# Mutating a minibinder against a SigE sigma factor

The target was a SigE family RNA polymerase sigma factor from Actinomycetes.

Target sequence: MGTEEDRDFCEYVMARQEPLRRSAFLLCRDVHQADDLVQTTITKLYLNWHRACRANSLDAYAYTVLVRVFLDEQRRGWWKVRLTDRTPDRVAEPEDTATRLSVRDALATLRPRHRAVLVLRYYQDLTIEQAADALRCSPGTIKSQTHRALEALRLALADAPEAARAPEITETLPVLGQLVGVPVVQRGA

Starting minibinder: SRRVRLLVRLYMRFKRRYRRAKDDDGDEEEIARLRERIESILEGIAREFPALYPVYSQFWERVR

In silico complex, binder last:
């Protein structure tokens, strides 16, 4: 059925699939969990498309859904039903793990709530008010959780110097790298 | 909605089992059976919810 709403939904999702996947990858420990998170998010967007289109920002709505699904799944732990003590390590390992510590590795040391706050604020550029709406808390709570999350990230990077030099922090999240004292990698025009 | 939620729940469950079976070098007959189940569910999504199908098809291709 080629309704205008269905076309608009498809066009939006196709344009946003990669940004959604990158955000999910920063939130999740496992690439498969990240893909499942995105698929669940897109399904919820489909089911609530009328509401999403009436939101002040469709992107903020989509990332709110992404983060809420992530936090709900973390509370339930159903992604842990996989035999996690062995399987993810064998499947996902790049050859050169010692030289390629990622921003995801550093973010993975944070509590899920703090990780979500950083991704919303600094990867998706949501305002404090938008992040407060997404996480159903006050703007003051977002400010304090942001501060705690940045302190935790700074400590994680101090304990793992290779992560502090990881290209993903400096190339994909330059604002976050500056806030925690990681040099920004610049590419010339 | 209850139909979308059911199909998606089944799809996600079988896809997770499929990935686990492939990651563990599992039984080839089980992997083939899971693939057929997943693709049958995708056909249902394509028929009943065509706006979702292109996205689900792309994600399936990454895992298949």
């Amino acid at each position: 059925m080629g309704t205008e709403e269905d076309r608009d939904f498809c066009e939006y999702v196709m344009a946003r699939q990669e940004p959604l996947r990158r955000s999910a990858f920063l939130l999740c420990r496992d690439v498969h969990q990240a893909d499942d998170l995105v698929q669940t998010t897109i399904t919820k967007l489909y089911l609530n498309w009328h509401r999403a289109c009436r939101a002040n920002s469709l992107d903020a709505y989509a990332y709110t859904v992404l983060v809420r699904v992530f936090l709900d799944e973390q509370r339930r732990g159903w992604w842990k039903v996989r035999l996690t003590d062995r399987t993810p390590d064998r499947v996902a390992e790049p050859e050169d793990t010692a030289t390629r510590l990622s921003v995801r590795d550093a973010l993975a040391t944070l509590r899920p709530r703090h990780r979500a706050v950083l991704v919303l604020r600094y990867y998706q550029d949501l305002t404090i008010e938008q992040a407060a709406d997404a996480l159903r808390c006050s703007p003051g709570t977002i400010k304090s959780q942001t501060h705690r999350a940045l302190e935790a990230l700074r400590l994680a990077l101090a304990d793992a110097p290779e992560a502090a030099r990881a290209p993903e922090i400096t190339e994909t999240l330059p604002v976050l790298g500056q806030l925690v004292g990681v040099p920004v990698v610049q590419r010339g025009a | 909605s209850r139909r979308v939620r059911l199909l998606v729940r089944l799809y996600m469950r079988f896809k997770r089992r499929y990935r686990r079976a492939k990651d563990d070098d599992g039984d080839e007959e089980e992997i083939a059976r899971l693939r057929e189940r997943i693709e049958s569910i995708l056909e249902g999504i394509a028929r009943e919810f065509p706006a979702l199908y292109p996205v689900y098809s792309q994600f399936w291709e990454r895992v298949r």

All structures and binding effects here were computed, and confirming them would take experiments.

## Helix 3 and the hydrophobic patch

Step 1 changed V to F at position 55 of the binder, and the mutant was predicted to bind more tightly than the starting design. From helix 3, the valine had touched target V13 and I42. The phenylalanine kept both and also reached F9, C10, M14 and Q17, so the larger ring probably filled this mostly hydrophobic patch better. Nearby, binder R62 traded its packing against target R21 for a salt bridge with D35, and binder F59 lost touch with target Q17. This design became the reference, the best so far and the basis for further mutations.

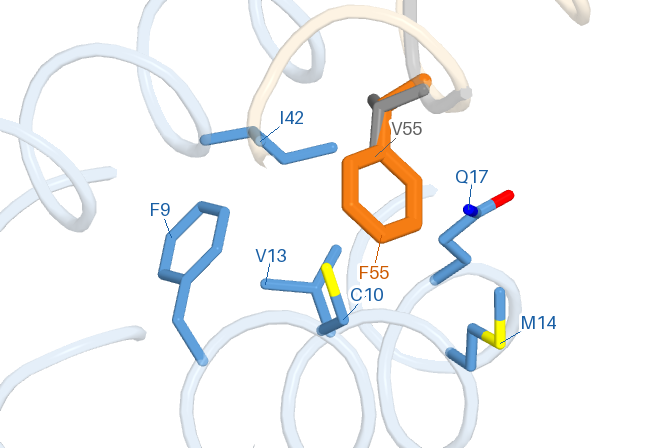
V to F at position 55, with the old side chain in gray, the new one in orange, and target F9, C10, V13, M14, Q17 and I42 in blue. Throughout, dashed lines are the polar contacts of just the one model drawn; the text counts only contacts that most of the models share.

## The charged stretch of helix 1

Step 2 changed R to L at position 20, with no expected effect on affinity. The arginine had formed a salt bridge with target D85, whereas the leucine found no lasting partner. That bridge apparently contributed little, and the reference kept R20.

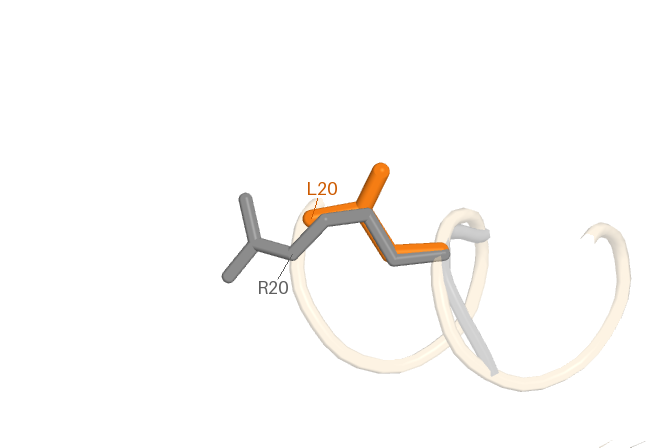
R to L at position 20, with the old binder overlaid on the new pose and no target residue near enough to draw.

Step 3 paired K to L at position 15 with F to L at position 49, which left predicted binding about where it was. Binder K15 had made a salt bridge with target D36 and a hydrogen bond to Q39, while leucine only grazed them. In the loop, binder L49 still rested against target Y46. Binder A51 also gained contact with Y46, while V4 lost target L47 and F55 lost target I42. Neither mutation was kept.

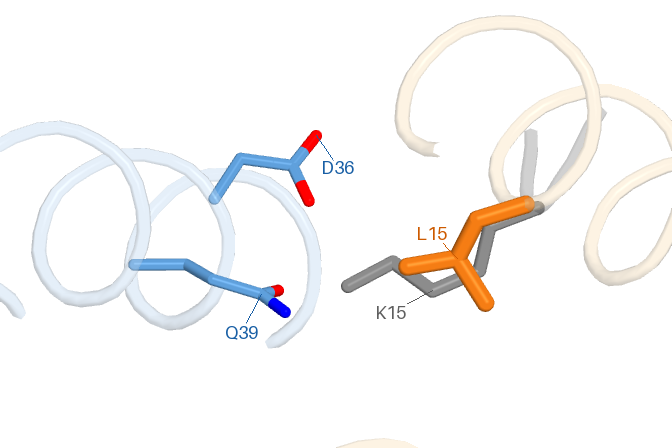
K to L at position 15, beside target D36 and Q39.

## Around target V13 and Q17

For step 4, V to M at position 4 plus F to L at position 55, predicted affinity fell far below the reference. In helix 1, the methionine added target T43 and Y46 to the valine's contact with L47. The leucine, however, held only target V13 out of the patch the ring had covered. Binder F49 also lost target Y46, and binder F59 and R62 lost target D35. The emptier patch was a plausible cause, though this step alone could not separate the mutations. Both were dropped.

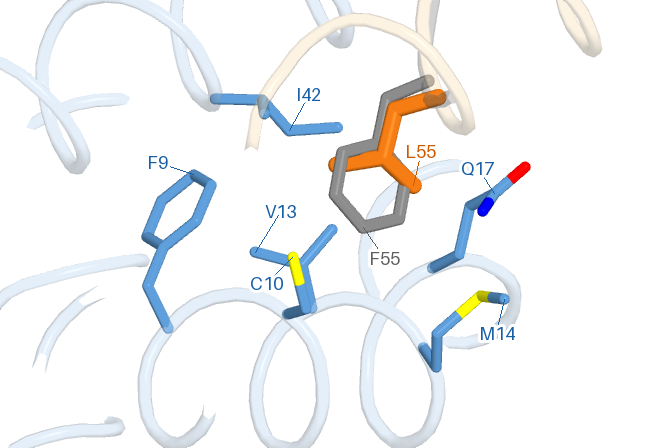
F to L at position 55, among target F9, C10, V13, M14, Q17 and I42.

The step 5 variant, Q to L at position 58, engaged the target about as strongly as the reference in the model. A hydrogen bond from helix 3 to target Q17 gave way to simple packing against it, and binder R62 moved its salt bridge from target D35 to E18. The hydrogen bond seemed replaceable, but with nothing gained, Q58 stayed.

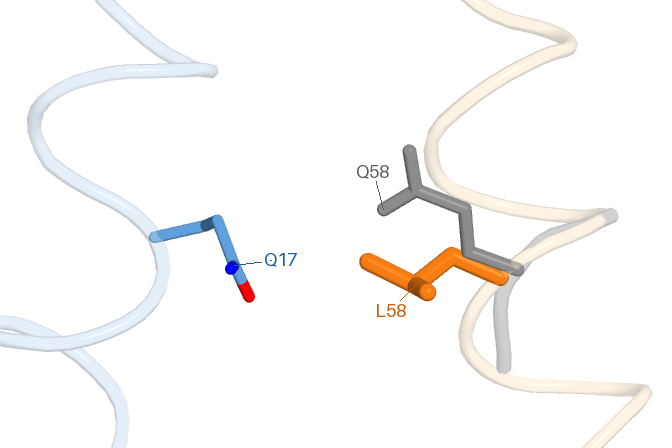
Q to L at position 58, next to target Q17.

Step 6 made F to L at position 55 on its own, and the binder was predicted to hold the target far more loosely. Leucine touched target F9, V13 and M14 but missed C10, Q17 and I42, and binder F59 and R62 again let go of target D35. This mutation was therefore enough to cause a large loss. Leucine is hydrophobic too, but presumably lacked the reach and broad face of the ring. The reference kept F55.

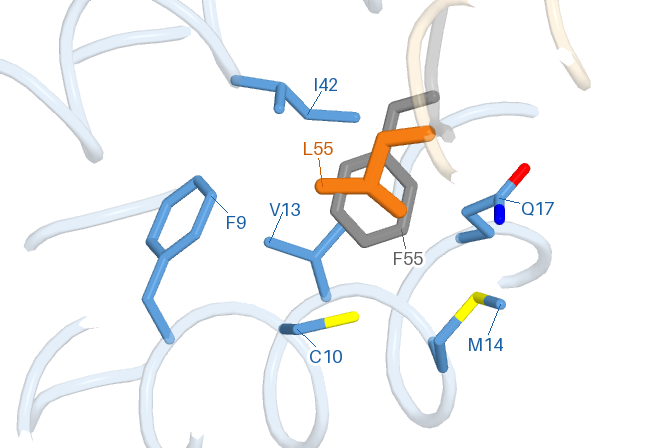
F to L at position 55 as a single mutation, with target F9, C10, V13, M14, Q17 and I42.

## The polar surface around target Q39

Step 7 combined M to N at position 12 with Y to T at position 56, and the expected effect on affinity was detrimental. In helix 1, asparagine replaced the methionine's packing against target Q39 with a hydrogen bond. In helix 3, the tyrosine had leaned on Q39 and hydrogen-bonded to target T43, whereas threonine merely brushed Q39. The shorter side chains may have left this surface poorly covered, although either could have been responsible. Both were discarded.

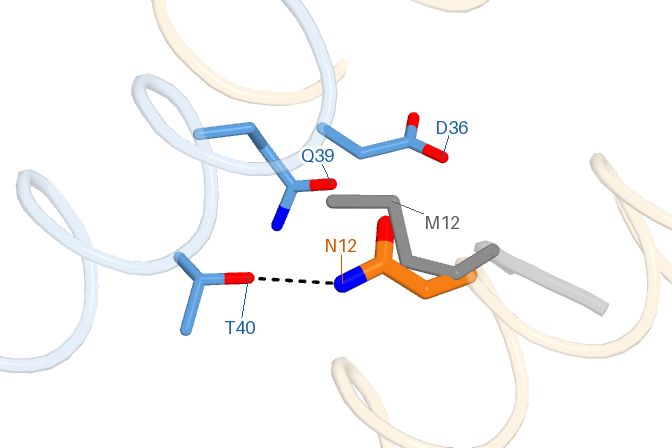
M to N at position 12, near target D36, Q39 and T40.

Step 8 brought V to H at position 8 and F to V at position 59, which together improved predicted binding. Binder V8 had touched only target T43. Histidine lay against Q39, T40 and T43 and hydrogen-bonded to T40, a sensible match between a polar ring and a polar surface. Meanwhile, binder V59 gave up the phenylalanine's contacts with target D35, V38 and Q39, and binder K15 lost its hydrogen bond to Q39. The new contacts were the histidine's, but neither mutation was tested alone. The pair went forward with F55 as the new reference.

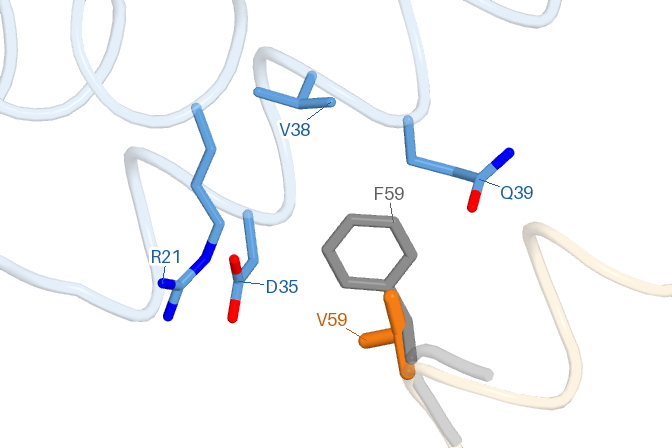
F to V at position 59, with target R21, D35, V38 and Q39.

## The binder's loops

For step 9, D to G at position 25 plus R to A at position 64, computed affinity stayed level. Neither loop position had a stable contact with the target before or after, which probably explained the indifference. The reference was unchanged.

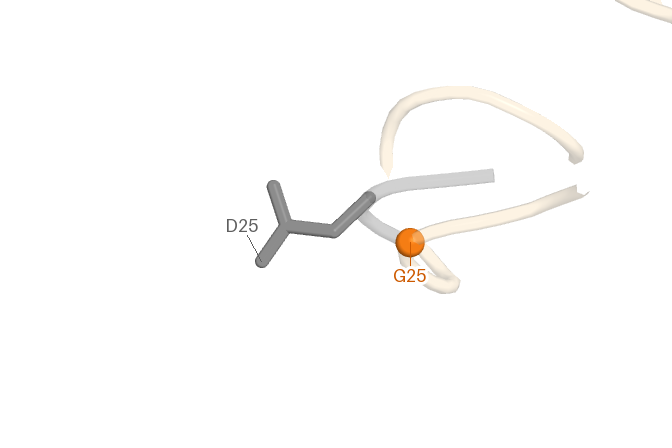
D to G at position 25, with no target residue close enough to show.

The step 10 variant, A to I at position 51, was predicted to engage the target about as strongly as the reference. Alanine had touched target D6, and isoleucine added F9, C10 and Y46. The contacts did not explain why this extra packing brought no benefit, and A51 remained.

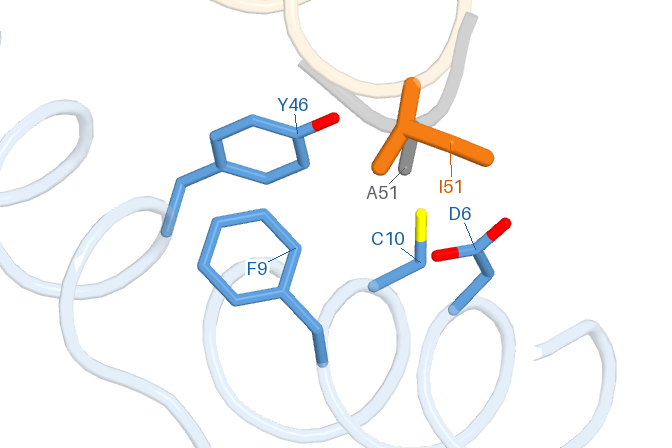
A to I at position 51, with target D6, F9, C10 and Y46.

## Along the face of helix 3

With V to Y at position 59 in step 11, the modelled binder held the target much as the reference did. Where valine had made no lasting contact, tyrosine hydrogen-bonded to target Q17 and lay against R21, D35, V38 and Q39. A large ring thus appeared unnecessary here, however well connected it looked. V59 stayed.

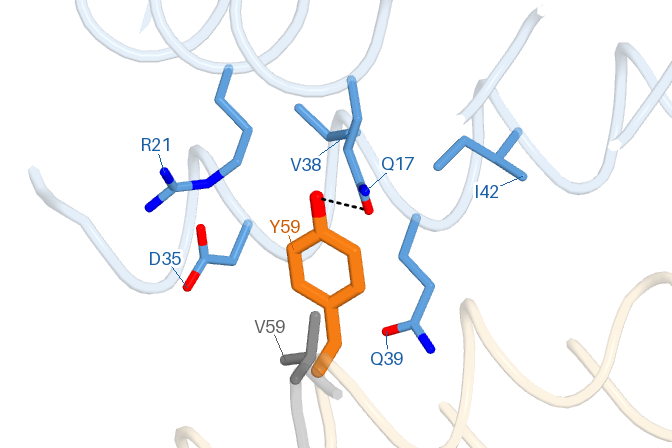
V to Y at position 59, with target Q17, R21, D35, V38, Q39 and I42.

Step 12 changed L to V at position 52, and no effect on affinity was expected. The shorter side chain kept target F9 and Y46 but lost I42, and binder F55 slipped off target C10. The remaining packing seemed sufficient, but the mutation was not adopted.

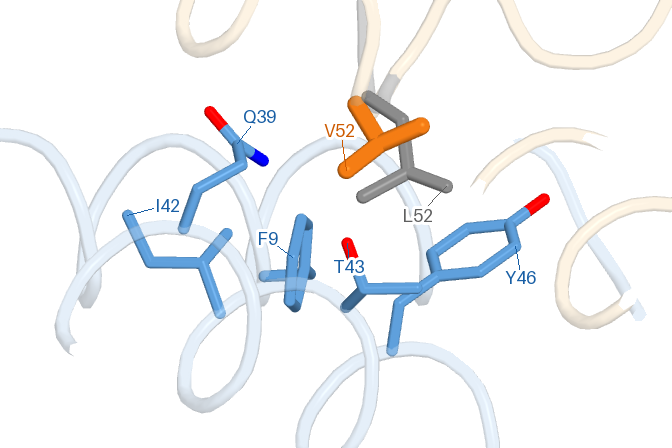
L to V at position 52, with target F9, Q39, I42, T43 and Y46.

Step 13 joined V to E at position 4 with F to Y at position 55, which greatly worsened predicted binding. Glutamate kept the valine's contacts with target Y46 and L47, but placed a charge against those largely nonpolar side chains. Tyrosine lost target F9, C10 and M14 and met V38 and Q39 instead, perhaps because its hydroxyl was hard to bury in the hydrophobic patch. Either mutation could have done the damage, and neither was kept.

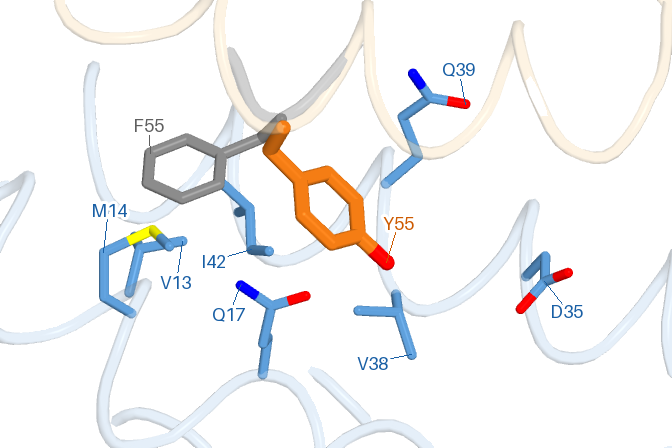
F to Y at position 55, with target V13, M14, Q17, D35, V38, Q39 and I42.

For step 14, F to L at position 55 plus Y to F at position 56, predicted affinity fell. This time leucine touched target Q17, Q39 and I42, leaving F9, C10, V13 and M14 behind. Binder F56 still rested on Q39 but had no hydroxyl to bond with target T43. The loss agreed with the earlier L55 variants, so the cost of removing that hydroxyl remained unknown. The reference stood.

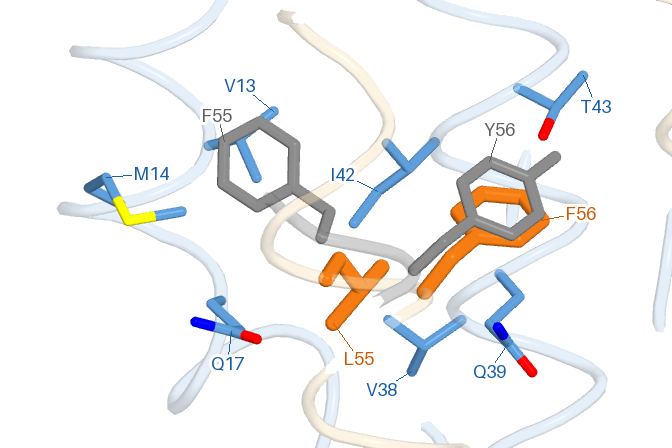
F to L at position 55 and Y to F at position 56, with target V13, M14, Q17, V38, Q39, I42 and T43.

The step 15 variant, K to E at position 15 plus Q to Y at position 58, matched the reference in computed binding strength. Glutamate turned a salt bridge with target D36 into a meeting of like charges, and tyrosine exchanged the hydrogen bond to target Q17 for packing against R21. The repulsion may have been mild, or the tyrosine may have offset it. Neither mutation was carried forward.

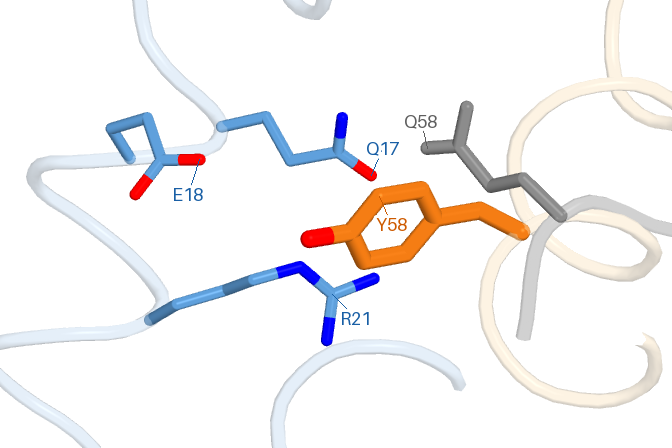
Q to Y at position 58, near target Q17, E18 and R21.

## What the target wants from a binder

The best design overall came from step 8, and differed from the start by carrying H8, F55 and V59. Its interface was predicted with confidence.

Final sequence: SRRVRLLHRLYMRFKRRYRRAKDDDGDEEEIARLRERIESILEGIAREFPALYPFYSQVWERVR

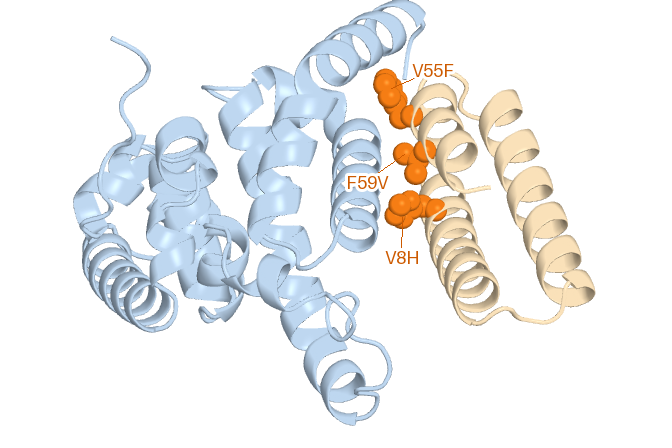
The final complex, with the target in pale blue, the binder in pale orange and the side chains that differ from the start as orange spheres.

Above all, the predictions favored phenylalanine at binder position 55, spread across target F9, C10, V13, M14, Q17 and I42. They also favored histidine at position 8, facing target Q39, T40 and T43, in combination with valine or tyrosine at 59. Binder M12 and Y56 were best left long enough to pack around target Q39. Hydrophobic residues at 4, 49 and 52 covered target Y46 and L47, while binder K15, R16 and R19 paired with target D36, although K15 appeared replaceable.

The predictions argued against valine or leucine at 55, against Y55 combined with E4, and against shrinking 12 and 56 together to small polar residues. Extra contacts from positions 51 and 59 brought no predicted gain, so where a side chain packed seemed to matter more than how much it touched.